Shaping an antibody against a DUF7674 protein

The target is a DUF7674 domain-containing protein from an Alphaproteobacteria bacterium. The site is a mostly helical surface that combines the N-terminal region with a stretch near the middle of the chain, and the binder is an antibody Fv.

Target sequence: MIDREYFISTILSEFPEFLEFWQEHLRYWDGEVRTVGIDVSAFSSFVISEISNMSKEKRQCVFALVEKSLNYGTEDIKAAVATQFLENLLNAESAKKIKAEDFIDFLQPESRKYCEAWDNFTGIKNN

Starting design: VH: QVQLVQSGAELKKPGASVKLSCKASGYTFTNARDSWVKQATGQGLEWIGEIFPLVGYTYYNEKFKGRATLTADKSTSTAYMELRSLRSEDSAVYFCARNRFQEGFYIWGTGTTVTVSS VL: DIQMTQSPSSLSASVGDRVTITCKASDHILHDYAWYQQKPGQAPRLLISGDGSLATGVPSRFSGSGTGKDYTLTISSLQPEDFATYYCQQNFIYPFTFGGGTKVEIK

Co-folded model of the target and the binder:
């Protein structure tokens, strides 16, 4: 099972630039309970801010980890990746903070299913 | 270019412990994942565990959990594997390998031969 | 645990032959796999990872393919330096596991 520790440590290993963002996130929440969703949301915010500048290889890495986590995560990781990463990404695209072209071709099967189901549920058409 | 330089051969008696080292040279160590792999003479490869040195998190093959301990020293760019309560079937070459998500073990150490004999 | 069943366990071939080695995963590994070459007395060397990407410095006669659970390493024209043992590996979920190996010998 992929837990929060595996998810965050893999990101830190593959994205050195996330380290300072992560340390600021920990300082902000110091002394408070952080849910898995809070921690995954820190990563989705980082991706939204950086995705237009990410290489193809880095973007593939993001969505491969997301897909692996949807398939083999603990229940809280599965929920957080769906609601605090994929939904955040779709909302950012609807708000024109990012473009569909930045991520749509990198969605793997389970991620794509979730995004399609979310569009049907909200009635917002994404490409 | 990053190289993984492993410590020298070890000769041990049953019941002893051994601590193997794997030093990364030519590059910073902290953004890596390091796996350890066992290969007994004439046998295949068996994954022991993996460490994320930046955060110190470790993951083990259940077969080795309780006997193997992975650690890292960021100041010397060195990963360690300690194997306790040695038996003759622990005689093997032990490799460290640098792992990258979706890429596999793209850099391997030279291996350390451990011989356990009475 | 995901088992990697590799076949054949050994084969004999001549220089210039096309060689095919197969590996079957016991569960889907979503292309998170690798092939390694190992010569006697040496560490393994990464040949192929992901969807068949060649590692740096690996000759183009090596190719990898596969989907779902079934993966193949092909050497299109065997060279003298290719006589070695080959291992498949899933790098998808802990514990990482290797195939049993295929020893390629000169005929």
């Amino acid at each position: 099972m992929i837990d929060r520790e595996y998810f965050i440590s893999t990101i830190l290993s593959e994205f050195p630039e996330f380290l300072e963002f992560w340390q600021e996130h920990l300082r902000y929440w110091d002394g408070e309970v952080r849910t898995v969703g809070i921690d995954v949301s820190a990563f989705s915010s980082f991706v939204i801010s950086e995705i237009s500048n990410m290489s193809k290889e880095k973007r593939q890495c993001v969505f491969a980890l997301v897909e692996k986590s949807l398939n083999y995560g603990t229940e809280d990781i599965k929920a957080a990746v769906a609601t605090q990463f994929l939904e955040n990404l779709l909302n950012a695209e609807s708000a024109k903070k990012i473009k569909a072209e930045d991520f749509i071709d990198f969605l793997q099967p389970e991620s794509r299913k979730y995004c399609e189901a979310w569009d049907n549920f909200t009635g917002i058409k994404n490409n | 270019q990053v190289q993984l330089v492993q410590s020298g051969a070890e000769l041990k008696k049953p019941g002893a412990s051994v601590k193997l080292s794997c030093k990364a040279s030519g590059y910073t160590f902290t953004n890596a994942r390091d796996s350890w792999v066992k290969q007994a003479t004439g046998q295949g490869l068996e994954w022991i565990g993996e460490i994320f040195p930046l955060v110190g998190y470790t993951y083990y093959n259940e077969k080795f959990k309780g006997r193997a301990t992975l650690t890292a020293d960021k100041s010397t760019s060195t990963a360690y594997m300690e194997l306790r309560s040695l038996r003759s079937e622990d005689s093997a070459v032990y490799f460290c390998a640098r792992n990258r998500f979706q890429e596999g073990f793209y850099i391997w150490g030279t291996g350390t031969t451990v011989t356990v004999s009475s | 645990d995901i088992q990697m069943t590799q076949s054949p366990s050994s084969l004999s071939a001549s220089v210039g032959d096309r060689v095919t080695i197969t590996c079957k995963a016991s569960d889907h590994i979503l292309h998170d796999y690798a092939w390694y070459q190992q010569k006697p007395g040496q560490a393994p060397r990464l040949l192929i990872s992901g969807d068949g990407s060649l590692a740096t410095g690996v000759p183009s006669r090596f190719s990898g393919s596969g989907t779902g659970k079934d993966y193949t390493l092909t050497i299109s024209s065997l060279q003298p330096e290719d006589f070695a043992t080959y291992y498949c590996q899933q790098n998808f979920i802990y514990p990482f596991t290797f195939g049993g190996g295929t020893k390629v010998e000169i005929k």

Every structure and outcome here is computed from models of the complex, and none is measured. Binder residues carry H: or L: for the heavy or light chain, and unprefixed residues belong to the target. Numbering runs sequentially along each chain, following no antibody scheme. Each variant is compared with the parent, the best design so far.

What happens with H:Q102L, where a glutamine in the third heavy-chain loop only grazes A64? The variant scores above the starting design and becomes the parent. Leucine packs against A64, and H:R33 gains packing on Y6. An alanine offers just a methyl group, so a nonpolar neighbor probably suits it better than an amide does.

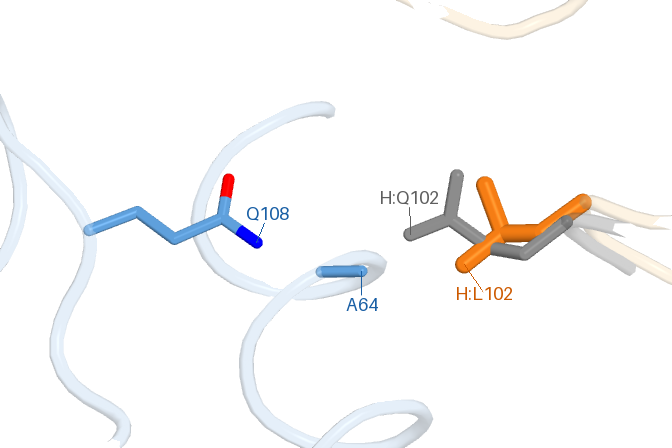
H:Q102L near A64 and Q108, with the old side chain in gray, the new one in orange and target residues in blue. The close-ups each come from a single predicted structure, whose polar contacts are dashed; the text counts only contacts that most of the models share.

H:Y59 hydrogen-bonds to the backbone of Y6, and L:Y94 rests against the same residue. How does H:Y59E + L:Y94W fare? It scores far below the parent. The tryptophan still meets Y6, but the glutamate finds no steady partner, and H:R33 leaves Y6 for S9. A negative charge near D3 and E5 may be repelled, though either swap could be responsible.

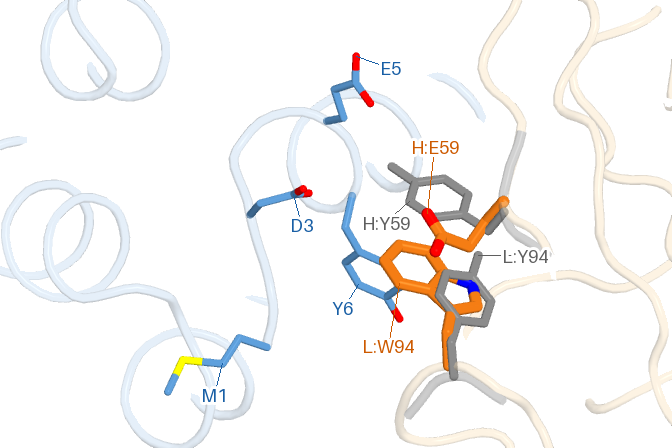
H:Y59E + L:Y94W beside M1, D3, E5 and Y6.

H:L54 lies against L12 and L19. Does the larger side chain of H:L54W make a difference? The variant scores about level with the parent, so leucine stays. Tryptophan touches the same leucines, suggesting that this patch accepts either hydrophobic residue without rewarding extra bulk.

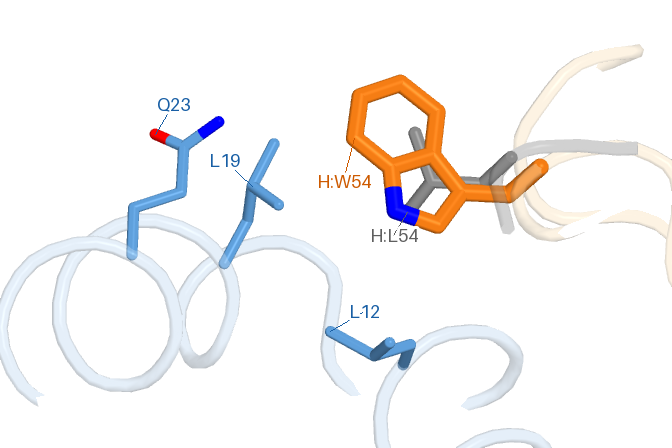
H:L54W with L12, L19 and Q23.

What of L:F92M, at a phenylalanine that packs against K68 and Y72 and bonds to K68 through its backbone? Predicted affinity is essentially unchanged, and the swap is not kept. Methionine reproduces those contacts, so an aromatic ring seems unnecessary here.

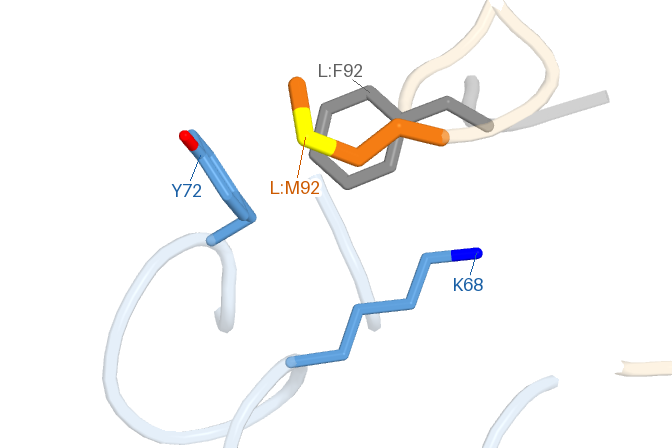
L:F92M beside K68 and Y72.

H:V55 is only just within reach of S9 and L12. What does an extra carbon do in H:V55I? It is computed to be unfavorable. Isoleucine packs against S9, but H:L54 loses L12, and packing on Y6 and K68 is lost elsewhere. The added bulk may shift its neighbors, costing more than the new contact provides.

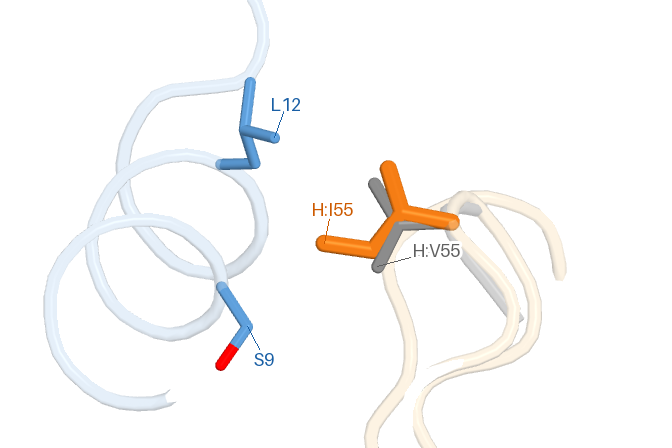
H:V55I next to S9 and L12.

H:F101 sits among T10, E14, C61, A64, L65 and K68, with its backbone bonded to E14. What follows from H:F101N? The swap is expected to reduce affinity greatly, and the variant cannot be placed reliably on the target. A short polar side chain probably cannot fill this largely nonpolar space between the helices.

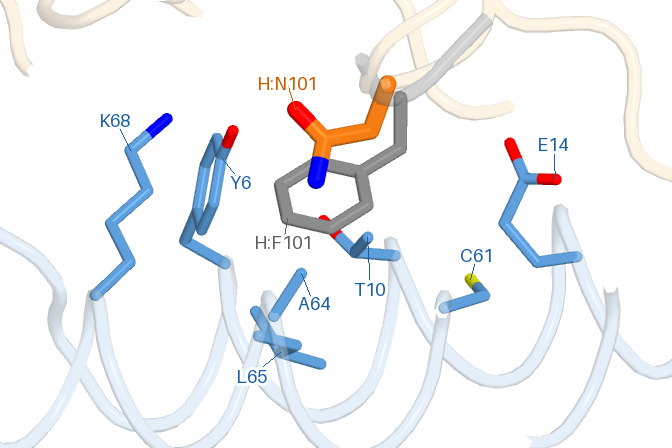
H:F101N laid onto the parent's pose, among Y6, T10, E14, C61, A64, L65 and K68.

H:R33 both hydrogen-bonds to Y6 and leans on it. How does H:R33W compare? It scores above the parent and is carried forward. Tryptophan covers Y6 and S9, while H:F52 gains S13 and H:Y59 gains D3. The broad ring appears to fit this helix face well enough to offset the losses, which include the arginine's hydrogen bond and the bond from H:F101 to E14.

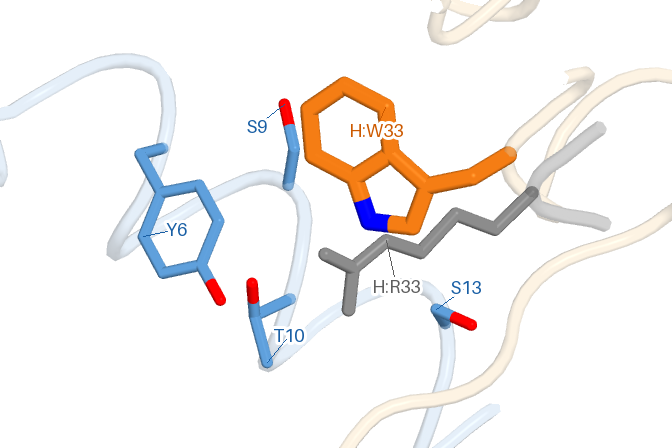
H:R33W with Y6, S9, T10 and S13.

H:N31 bonds to S13 through its backbone, close to where H:W33 covers Y6 and S9. What if they trade residues, in H:N31W + H:W33N? The pair is computed to be strongly unfavorable. H:W31 keeps the backbone bond and reaches P16, and H:N33 bonds to S13. However, the ring contacts at H:33 are gone, and H:Y59 no longer packs against D3 or Y6. Uncovering Y6 is a plausible cause, although neither swap is tested alone.

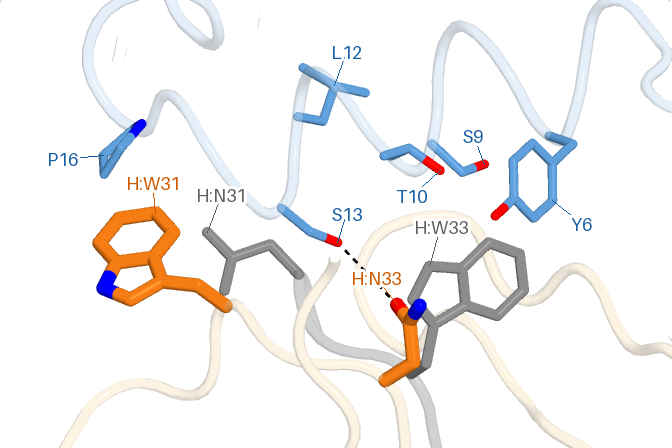
H:N31W + H:W33N along Y6, S9, S13 and P16.

H:Y57 rests on E5, and L:F92 still holds K68 and Y72. What comes of H:Y57H + L:F92M? Together they are expected to enhance affinity, and both enter the parent. Each new residue keeps the old contacts, while hydrogen bonds appear from L:H28 to Y72, L:H31 to Q108 and L:N91 to K68. The earlier tie for L:F92M hints that the histidine matters, but the parent has changed since then, so the credit remains uncertain.

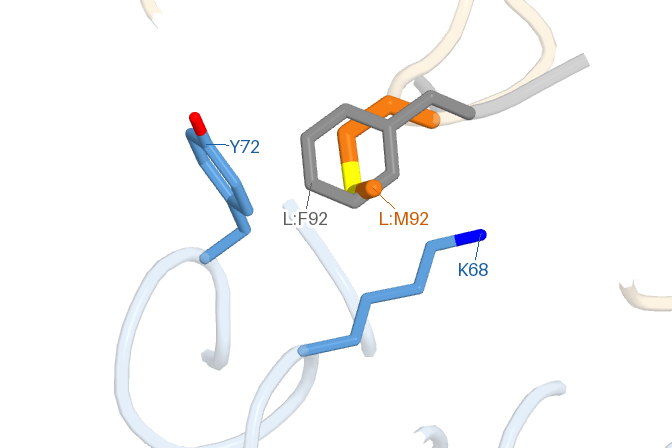
The L:F92M swap of this pair, with K68 and Y72.

L:Y94 lies against Y6. How does the site respond to L:Y94R? The variant scores below the parent. Arginine also packs against Y6, so the contacts do not explain the drop. One possibility is that a charged group is costly to shield from water here.

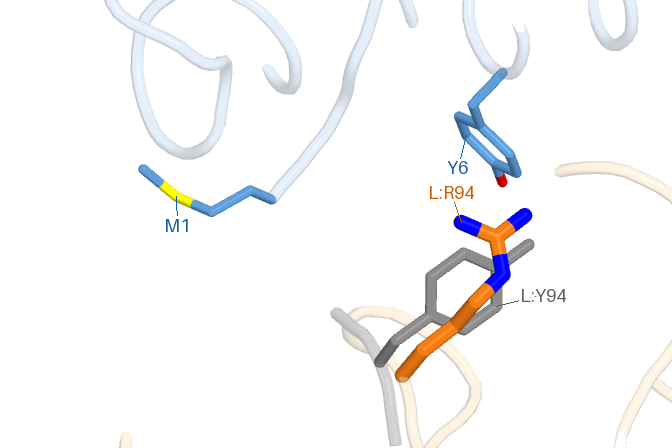
L:Y94R near M1 and Y6.

H:V55 brushes S9, and L:I93 packs against Y72. What happens when both turn polar, in H:V55N + L:I93N? The combination is computed to be favorable and becomes the parent. H:N55 hydrogen-bonds to S9, and L:N93 bonds to the backbone of M1 while staying on Y72. L:I2 and L:D27 also engage Y72, though L:M92 loses its backbone bond to K68. The hydroxyl of S9 may prefer a polar partner, which would fit the isoleucine result, but the two contributions cannot be separated.

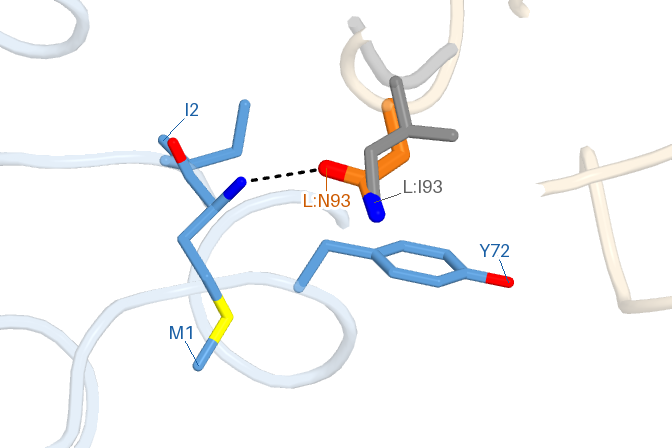
The L:I93N swap of this pair, with the target's M1, I2 and Y72.

L:M92 now lies across K68 and Y72. What does L:M92K, similar in length but charged, do there? It scores far below the parent. Lysine bonds to Y72 and restores the backbone bond to K68, yet it stops packing against K68, and L:I2 and L:D27 lose their new contacts with Y72. Since phenylalanine and methionine are both accepted, a positive charge beside K68 is the likely problem.

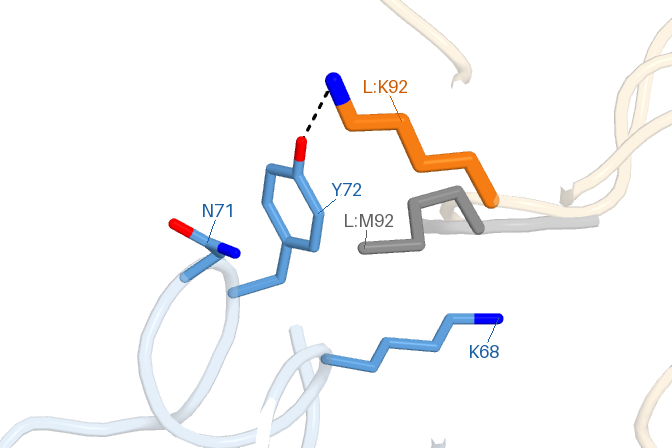
L:M92K among K68, N71 and Y72.

H:F101 still spans T10, E14, C61, A64, L65 and K68. Where does H:F101L leave the design? It scores above the parent and replaces it. Leucine packs against only T10, C61 and L65, but H:W33 gains a hydrogen bond to T10 and H:L102 reaches Q60. A smaller hydrophobic residue may let its neighbors settle better. The gain comes even though L:N93 loses its bond to M1 and H:R100 approaches the like-charged K58.

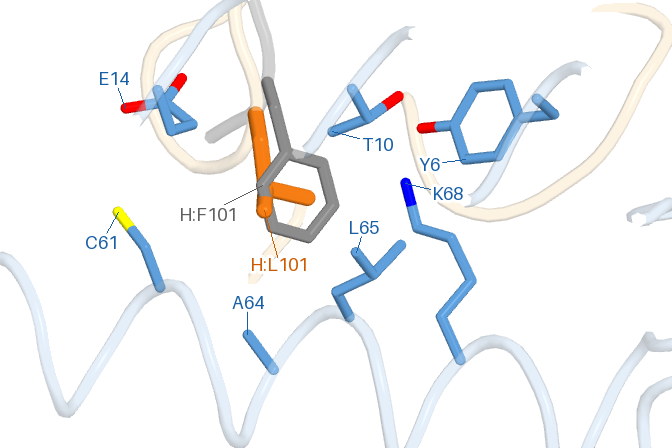
H:F101L amid T10, E14, C61, A64, L65 and K68.

With H:L101 seated against T10, C61 and L65, what is the effect of H:L101Q? It is expected to reduce affinity. Glutamine touches T10, A64 and L65 and hydrogen-bonds to K68 and the backbones of C61 and L65, while H:W33 loses its bond to T10. The new bonds probably fail to repay the cost of taking an amide out of water, in keeping with the asparagine result.

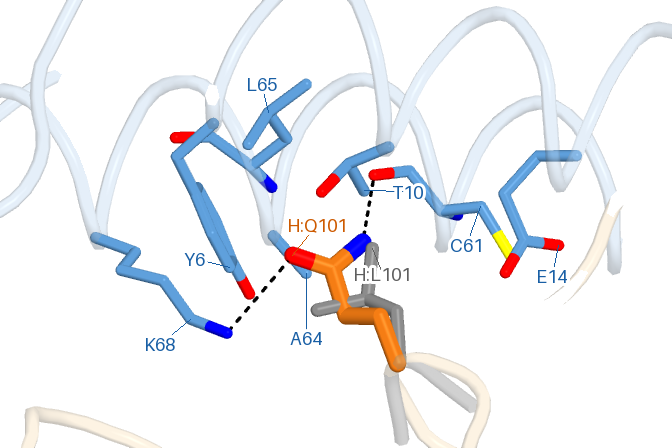
H:L101Q with T10, C61, A64, L65 and K68.

L:L30 touches E67. How does the same leucine-to-glutamine change fare here, as L:L30Q? It is computed to be roughly neutral, and the parent stands. Glutamine exchanges E67 for P109, and H:L101 picks up E14. This position may be exposed enough to take either kind of side chain.

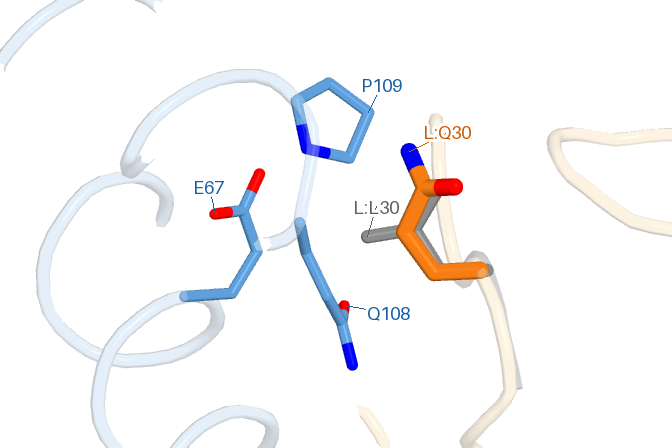
L:L30Q near E67, Q108 and P109.

H:Y59 packs against D3 and Y6 and hydrogen-bonds to D3 and the backbone of Y6. What does H:Y59L bring? The variant scores below the parent. Leucine retains only the packing on Y6, and H:R100 no longer packs against E14. Tyrosine's reach and hydroxyl, both missing from leucine, probably account for the difference.

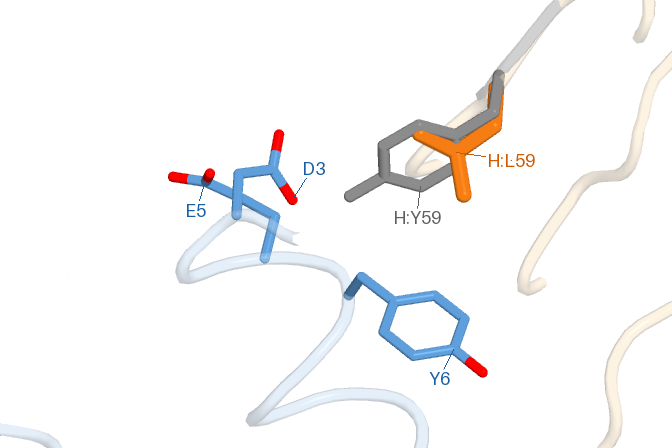
H:Y59L beside D3, E5 and Y6.

L:Y94 still rests on Y6. Does removing its hydroxyl, with L:Y94F, matter? The variant scores about the same as the parent and is not adopted. Phenylalanine keeps Y6 and also touches the target's I2, so the ring appears to be the useful part of this tyrosine.

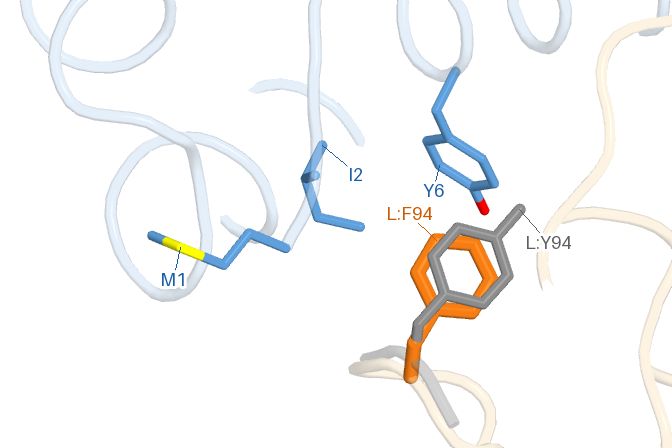
L:Y94F with the target's M1, I2 and Y6.

The best design overall carries H:R33W + H:V55N + H:Y57H + H:F101L + H:Q102L + L:F92M + L:I93N. It scores far above the starting design, and its interface is predicted with confidence.

Final design: VH: QVQLVQSGAELKKPGASVKLSCKASGYTFTNAWDSWVKQATGQGLEWIGEIFPLNGHTYYNEKFKGRATLTADKSTSTAYMELRSLRSEDSAVYFCARNRLLEGFYIWGTGTTVTVSS VL: DIQMTQSPSSLSASVGDRVTITCKASDHILHDYAWYQQKPGQAPRLLISGDGSLATGVPSRFSGSGTGKDYTLTISSLQPEDFATYYCQQNMNYPFTFGGGTKVEIK

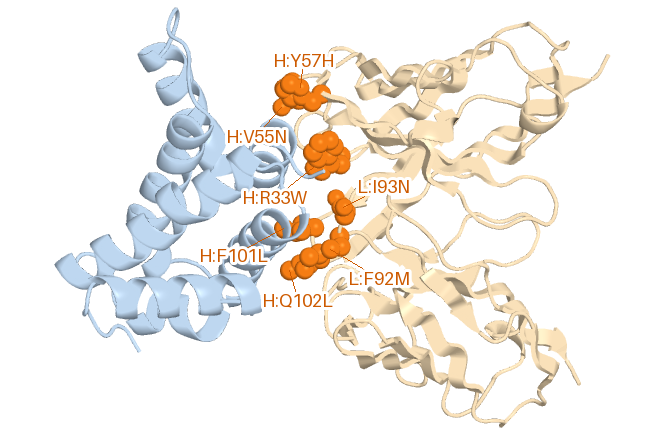
The whole final complex, with the target in pale blue, the binder in pale orange and the side chains that differ from the start as orange spheres.

What, then, does this target want from a binder? The predictions favor nonpolar side chains at H:101 and H:102, against T10, Q60, C61, A64 and L65, with leucine the best tried at each. Around Y6 they favor aromatic rings: tryptophan at H:33, a hydrogen-bonding tyrosine at H:59, and tyrosine or phenylalanine at L:94. Across K68 and Y72 they favor an uncharged methionine or phenylalanine at L:92. Asparagines at H:55 and L:93 and histidine at H:57 have support only from paired swaps. The salt bridges from H:R100 to E14 and from L:D32 to K68 are present in both the starting and final models, though no variant tests them.

The predictions weigh against amides at H:101, positive charge at L:92 or L:94, isoleucine at H:55, and giving up the rings at H:33 or H:59. A new contact alone is a poor guide, since several variants gain hydrogen bonds and still score below their parent.